Sequence changes in a nanobody designed against a bacterial dUTPase

The target is deoxyuridine 5'-triphosphate nucleotidohydrolase from Rhizobium rhizogenes.

Target sequence: MTIHTDTRPTLNLIRLAHGRGLDLPAYETKGAAGMDLRAAIEDGTTLTLAPGKRALVPSGFIFEIPEGFEAQIRPRSGLAFKNGITCLNSPGTVDSDYRGEVKVLLINHGDEPFEITRGMRIAQVVIAPVTQVRVAEITEVSDTARGAGGFGSTGV

Starting nanobody, numbered sequentially along the chain: EVQLVESGGGVVQPGRSLRLSCAASGFTFSEAEMHWVRQAPGKGLEWIGNIYDEEVTIYNPSLKSLVTISRDDSTNTLYLQMNSLRAEDTAIYYCAREALYRTDDGPLLFDYWGKGTLVTVSS

Here is the predicted structure of the unmutated complex.
Amino acid sequence: MTIHTDTRPTLNLIRLAHGRGLDLPAYETKGAAGMDLRAAIEDGTTLTLAPGKRALVPSGFIFEIPEGFEAQIRPRSGLAFKNGITCLNSPGTVDSDYRGEVKVLLINHGDEPFEITRGMRIAQVVIAPVTQVRVAEITEVSDTARGAGGFGSTGV
Amino acid sequence: EVQLVESGGGVVQPGRSLRLSCAASGFTFSEAEMHWVRQAPGKGLEWIGNIYDEEVTIYNPSLKSLVTISRDDSTNTLYLQMNSLRAEDTAIYYCAREALYRTDDGPLLFDYWGKGTLVTVSS
Repeated sequence: MTIHTDTRPTLNLIRLAHGRGLDLPAYETKGAAGMDLRAAIEDGTTLTLAPGKRALVPSGFIFEIPEGFEAQIRPRSGLAFKNGITCLNSPGTVDSDYRGEVKVLLINHGDEPFEITRGMRIAQVVIAPVTQVRVAEITEVSDTARGAGGFGSTGV
Repeated sequence: EVQLVESGGGVVQPGRSLRLSCAASGFTFSEAEMHWVRQAPGKGLEWIGNIYDEEVTIYNPSLKSLVTISRDDSTNTLYLQMNSLRAEDTAIYYCAREALYRTDDGPLLFDYWGKGTLVTVSS
């Protein structure tokens, strides 16, 4: 008899005071890879992001990311296509031992000012497994059939 | 106008404890992320820790066992408790408010600072 258990890691969140009233990040569909992050700026405030400028915007949450995972902060495709809004450091890596507030580094690559208001979905977060490696310096690499052949090389 | 006023500094003997206060006004204190930072004579700034709300604090790992940051949102006051003080804890101690958001034309990480209070640990 096989017992199926939920082996998904848990993402623990701490809601900060300026995040009060915002929805928790959640997957919107069964196949969703990411969860939306919302701007936790003051209610009634408009943050205008001019073309070419960047802003570091609070999410209102601390993430306790399980060991062996990272959080990746990625652009929302709609904002990127329609407004030219992306994350300057995409994907922004949040380490599992980071204990500060998750913040979103936006940049406006569009031609028009972009207005950010409280609760606006400004990014998505993907929780991904990570592999740490031991780094070893060597002086020779093993042979492979490909060798140094890349970038469409032939007959080498 | 935003004001931050530190108090409680002075001369103390090694091994003693001291509590510093930071009185805040001109903003919604309960929603602000607050920090303590110190500067020893002839040294750069050393971050002590921050407090997001009355229950969530983050400390410089090298100082965690020596300090406690707390806040009283009903009186708009930030506190720094320091224990087992040593001569190397002699510094000007500042409270600072973290900017809620930053832009490339906007303020540094801390948008307001107090004037500081001097703590001298001397026998």

Every structure and every effect on binding described here comes from computation, not from measurement.

Variant 1. The starting design, our first parent, cannot be placed reliably on the target, so its CDR2 residue Tyr52 has no assignable contacts. How does p.Tyr52Lys change binding? Prediction: It erodes binding. With a flexible cation replacing the aromatic ring, the placement remains too uncertain to say why.

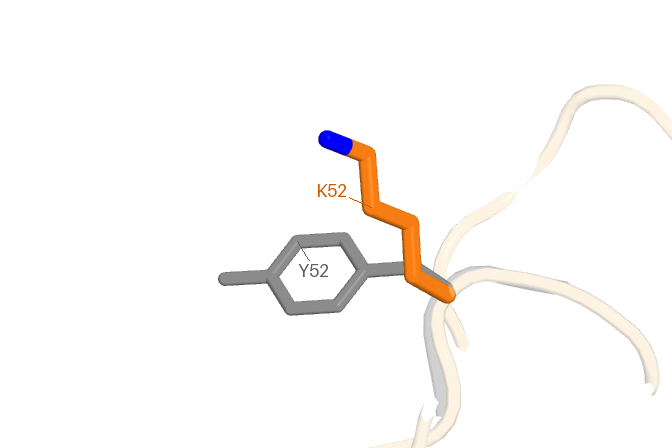
Close-up of p.Tyr52Lys with the parent laid onto the variant's pose, old side chain gray and new orange; target residues, elsewhere blue, are too distant to draw. In every panel, a dashed line is a polar contact in that particular model; the text counts only contacts that most of the models share.

Variant 2. The binder's Glu31 in CDR1 and Asp104 in CDR3 likewise have no known partners. Is p.Glu31Thr with p.Asp104Gln neutral for binding? Prediction: No, it's detrimental. Two negative charges go at once and no dependable pose emerges, so neither change can be singled out.

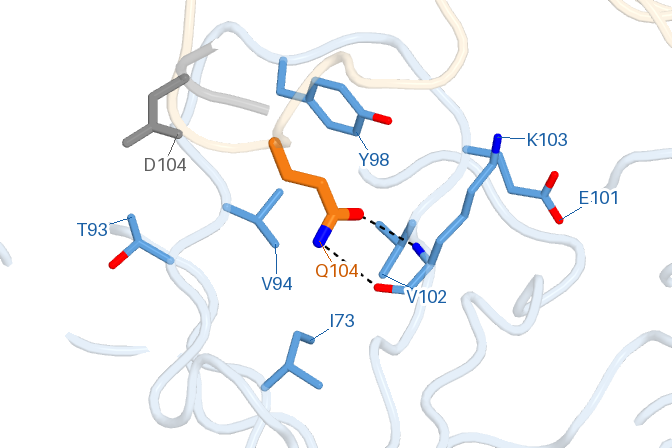
The p.Asp104Gln change, with the parent laid onto the variant's pose, near target residues including Thr93, Tyr98 and Lys103.

Variant 3. With p.Asp105Ser, which replaces a CDR3 acid whose contacts are also unknown, is binding tightened or loosened? Prediction: Loosened, by the look of it. The docking stays doubtful and offers no explanation.

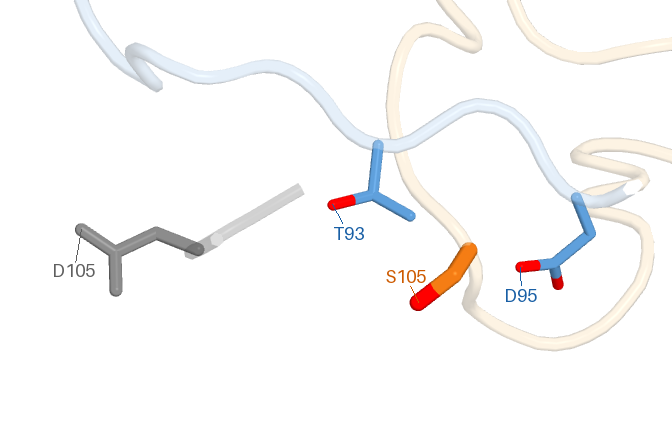
The p.Asp105Ser change near target Thr93 and Asp95, with the parent laid onto the variant's pose.

Variant 4. Suppose p.Tyr52Phe is introduced into the still unplaced binder, keeping the ring but removing its hydroxyl. What happens to binding? Prediction: It probably weakens. The hydroxyl may matter, although there is no trustworthy pose to identify its partner.

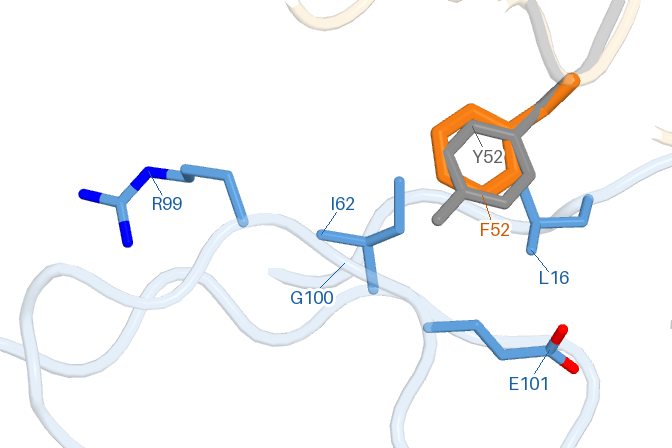
The p.Tyr52Phe change among target Leu16, Ile62, Arg99, Gly100 and Glu101.

Variant 5. The binder's Asp104, its partners still undefined, is now changed alone. Does p.Asp104Ala make a better binder than the parent? Prediction: No, a poorer one. Trimming the side chain to a methyl may remove something useful, but the pose is unresolved.

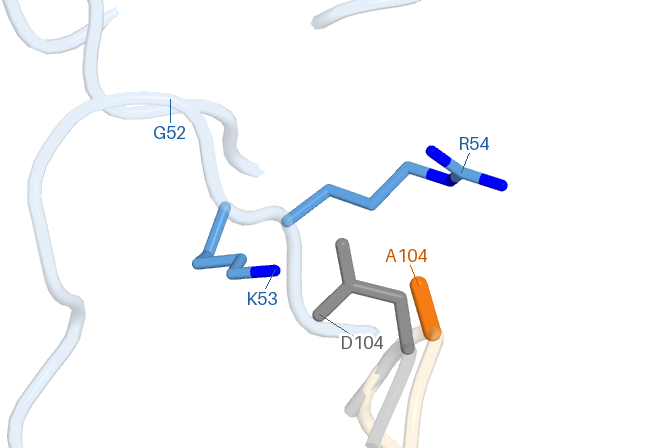
The p.Asp104Ala change beside target Gly52, Lys53 and Arg54.

Variant 6. How does p.Asp104Tyr, putting a large aromatic residue at that same position, change binding? Prediction: It erodes binding. Again no contacts can be trusted. Since small and large replacements both fare worse, the aspartate's charge may be what counts.

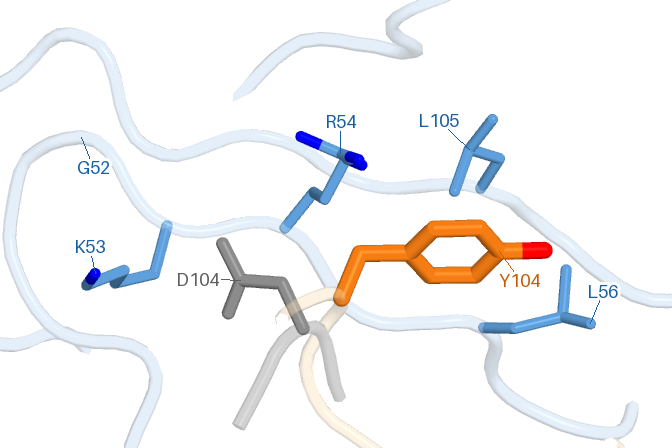
The p.Asp104Tyr change with target Gly52, Lys53, Arg54, Leu56 and Leu105.

Variant 7. The binder's Ile58 is a hydrophobic CDR2 residue with no established contacts. Is p.Ile58Asn neutral as far as binding goes? Prediction: No, it's highly beneficial. The nanobody now takes a well-defined pose, with Asn58 resting against target Arg99 and hydrogen-bonding to its backbone. An amide can make this bond whereas a hydrocarbon side chain cannot, which plausibly anchors the loop. This variant becomes the parent.

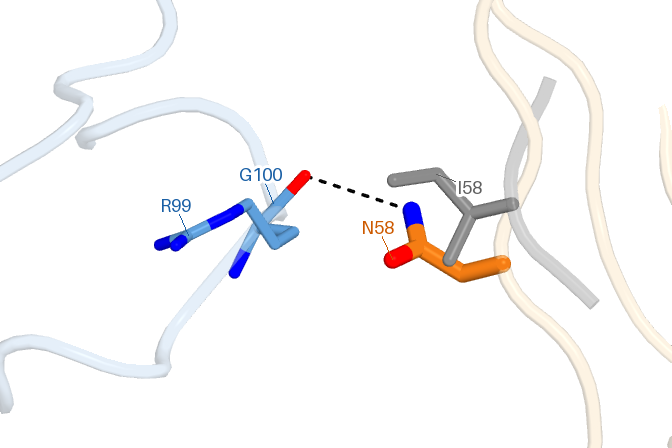
The p.Ile58Asn change beside target Arg99 and Gly100.

Variant 8. In the new parent, CDR3 residue Leu100 nestles among target His18, Ile41, Glu42 and Pro58. With p.Leu100Ile, is binding tightened or loosened? Prediction: Loosened, it appears. Isoleucine only grazes target Pro58. Branching closer to the backbone probably fits this surface less well, despite similar hydrophobicity.

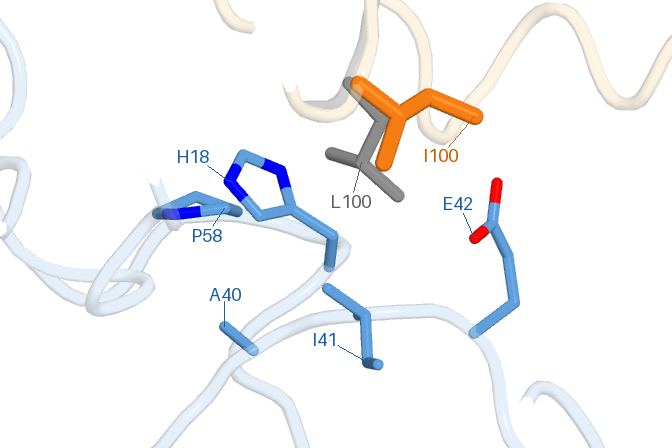
The p.Leu100Ile change among target His18, Ala40, Ile41, Glu42 and Pro58.

Variant 9. In CDR3, Tyr101 lies against target Ile41 and Leu47, while Arg102 contacts target Leu56 and shares a backbone-to-backbone hydrogen bond with it. Suppose p.Tyr101His and p.Arg102His are introduced together. What happens to binding? Prediction: It probably weakens sharply. The pose is no longer reliable. Shorter histidines may cover this hydrophobic patch poorly, though either change could be responsible.

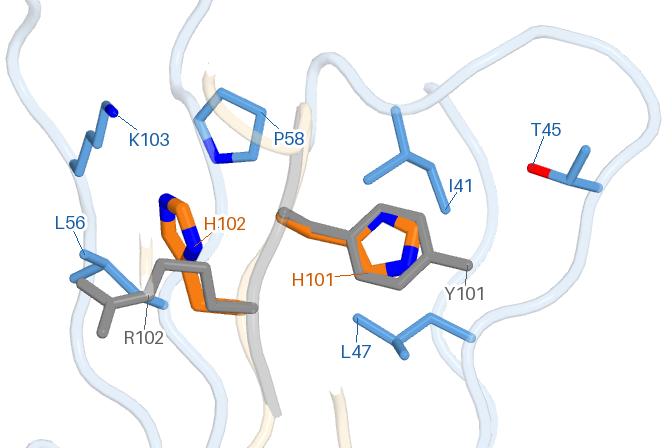
The p.Tyr101His and p.Arg102His changes with target residues including Ile41, Leu47 and Leu56.

Variant 10. In CDR3, Thr103 brushes target Leu47, Arg54 and Ala55. Its neighbor Asp104 sits against target Lys53 and Arg54, holding the latter through a salt bridge and hydrogen bonds to its backbone. Does p.Thr103Lys with p.Asp104Glu make a better binder than the parent? Prediction: No, a far poorer one. The placement becomes uncertain. Lysine may be repelled by this basic patch, or glutamate may be too long for the bonds aspartate makes; their effects cannot be separated.

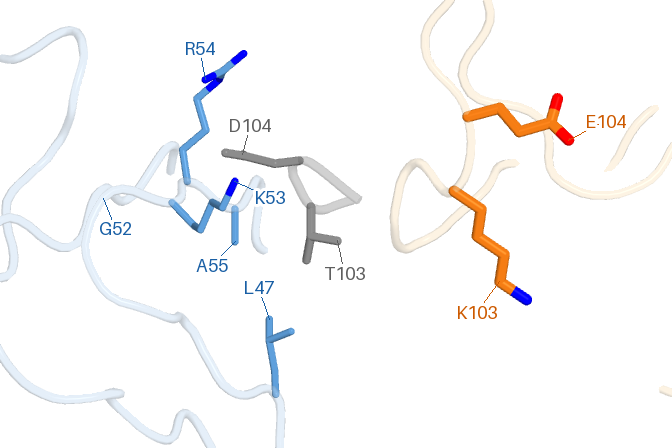
The p.Thr103Lys and p.Asp104Glu changes, laid onto the parent's pose, near target Leu47 and Gly52 through Ala55.

Variant 11. Glu33 in CDR1 lies near another negative charge, target Glu101. How does p.Glu33Leu change binding? Prediction: It erodes binding severely. Leucine finds no lasting contact, and the binder's Asn58 loses both its hydrogen bond and its packing with target Arg99. Glu33 may support that anchor indirectly despite the apparent repulsion, but its own contacts do not explain how.

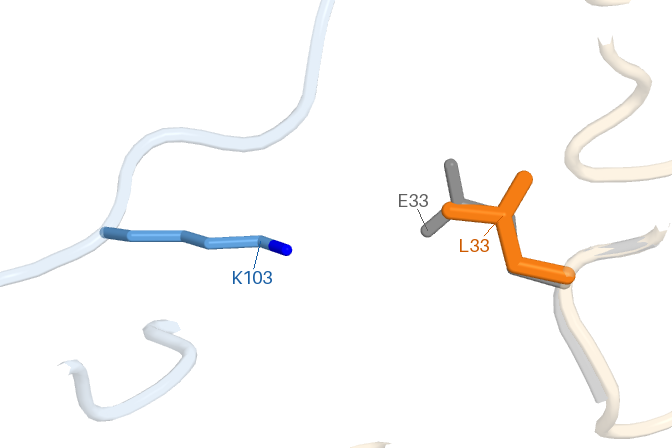
The p.Glu33Leu change near target Lys103.

Variant 12. Glu31 in CDR1 touches target Ala17 and forms a salt bridge with target Arg20. Is p.Glu31Tyr neutral for binding? Prediction: Yes, about neutral. Tyrosine lies against target Ala17, His18 and Glu42, while the binder's Leu100 loses contact with that glutamate. The added packing seems to offset this loss and the missing salt bridge. The parent keeps Glu31.

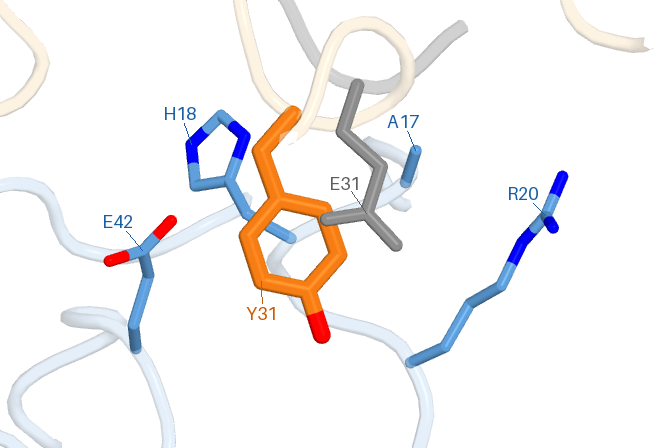
The p.Glu31Tyr change among target Ala17, His18, Arg20 and Glu42.

Variant 13. Glu54 in CDR2 makes no consistent contact with the target. With p.Glu54Val, is binding tightened or loosened? Prediction: Greatly tightened, by the look of it. Valine settles against target Ile14, and a compact nonpolar side chain probably suits that neighbor better than a carboxylate, which prefers water. The change joins Asn58 in the parent.

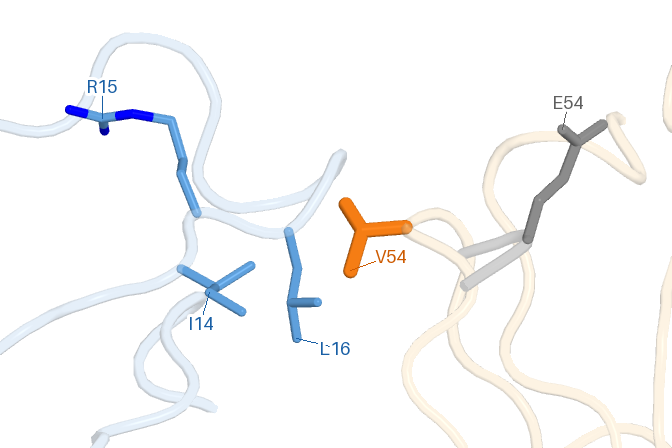
The p.Glu54Val change near target Ile14, Arg15 and Leu16, with the previous parent laid onto the variant's pose.

Variant 14. Tyr52 in CDR2 now has defined partners: it contacts target Leu16, Ile62, Gly100 and Glu101, and hydrogen-bonds to the backbone of the last. Suppose p.Tyr52Asn is introduced. What happens to binding? Prediction: It probably weakens a great deal. Asparagine only skims target Leu16 and Ile62. The binder's Val54 and Val56 lose their packing with target Ile14 and Ile62, respectively, and its Asn58 loses the hydrogen bond to target Arg99. New contacts from binder Glu31 and Asp53 to target His18 do not compensate. Together with the lysine and phenylalanine variants, this suggests that both ring and hydroxyl matter.

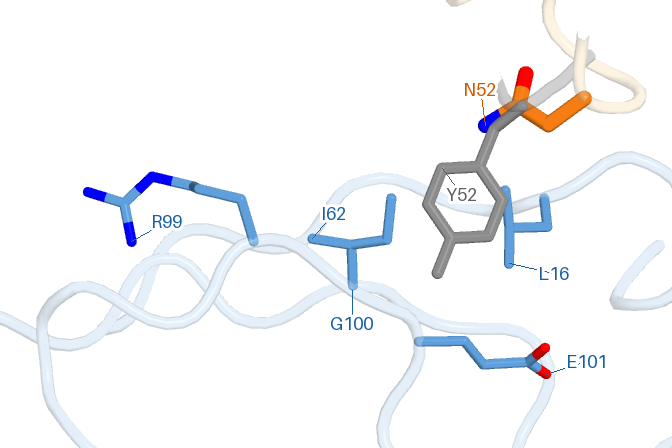
The p.Tyr52Asn change among target Leu16, Ile62, Arg99, Gly100 and Glu101.

Variant 15. Neither Glu55 in CDR2 nor Leu108 in CDR3 keeps contact with the target. Does p.Glu55Gly with p.Leu108Ser make a better binder than the parent? Prediction: Yes, it's the better binder. The new residues make no stable contact either, but the binder's Val54 now also reaches target Leu16. Glycine might let the loop turn more easily, although serine could equally account for the gain. Both changes pass into the parent.

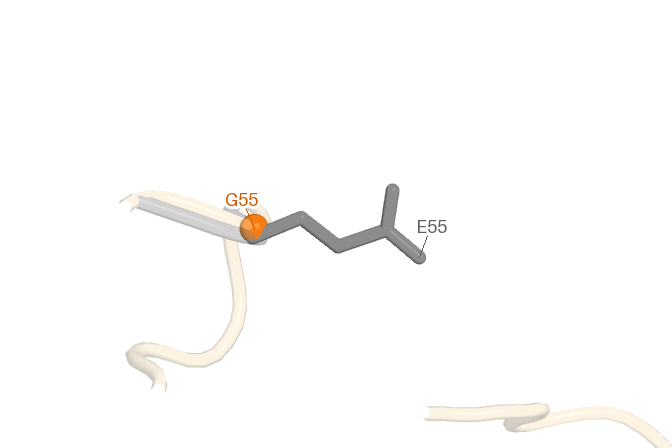
The p.Glu55Gly change, with no target residue near enough to draw.

Variant 16. Asp53 in CDR2 rests on target Leu16 and Ala17 and hydrogen-bonds to the alanine's backbone. How does p.Asp53Leu change binding? Prediction: It erodes binding heavily. Leucine scarcely reaches target Ala17, and the binder's Val54 loses contact with target Leu16. The short polar side chain probably pins the loop in a way leucine cannot, so Asp53 stays.

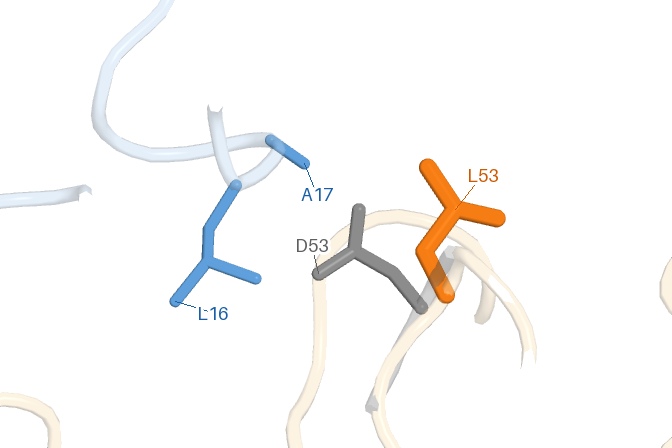
The p.Asp53Leu change beside target Leu16 and Ala17.

The best design overall is variant 15, carrying p.Glu54Val, p.Glu55Gly, p.Ile58Asn and p.Leu108Ser. Its interface is modelled with confidence, and its predicted binding is far better than that of the start.

Final sequence: EVQLVESGGGVVQPGRSLRLSCAASGFTFSEAEMHWVRQAPGKGLEWIGNIYDVGVTNYNPSLKSLVTISRDDSTNTLYLQMNSLRAEDTAIYYCAREALYRTDDGPSLFDYWGKGTLVTVSS

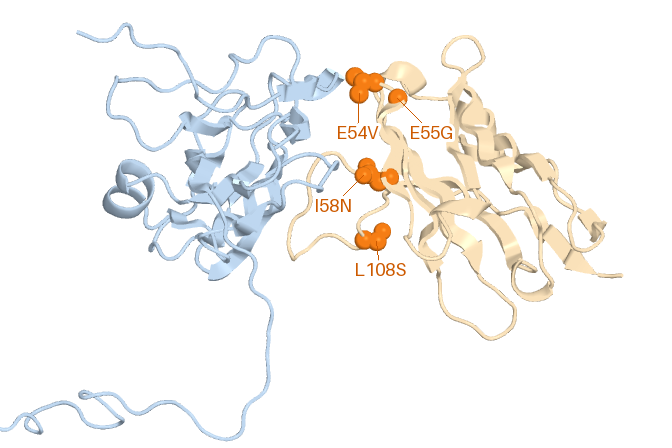
The whole final complex, target pale blue and binder pale orange, with side chains that differ from the start as orange spheres.

What, then, does this target want from a binder? In CDR2, the predictions favor hydrogen bonds to the target's backbone from Tyr52, Asp53 and Asn58, alongside small hydrophobic residues, Val54 and Val56, covering target Ile14, Leu16 and Ile62. Gly55 and the CDR3 residue Ser108 are favored as a pair, apparently acting indirectly.

In CDR3, they favor Leu100, Tyr101 and Arg102 across the nonpolar surface of target Ile41, Leu47, Leu56 and Pro58, with a short acid, Asp104, facing target Arg54. The binder's Glu98 forms a salt bridge with target Lys103, though no variant tests it. In CDR1, position 31 accepts glutamate or tyrosine, while position 33 prefers glutamate to leucine.

The predictions argue against replacing the binder's polar anchors with hydrophobic residues, stripping Tyr52 of its ring or hydroxyl, shifting the branch of Leu100, or disturbing the stretch from Tyr101 to Asp105. They also caution against removing an acid merely because a like charge sits nearby.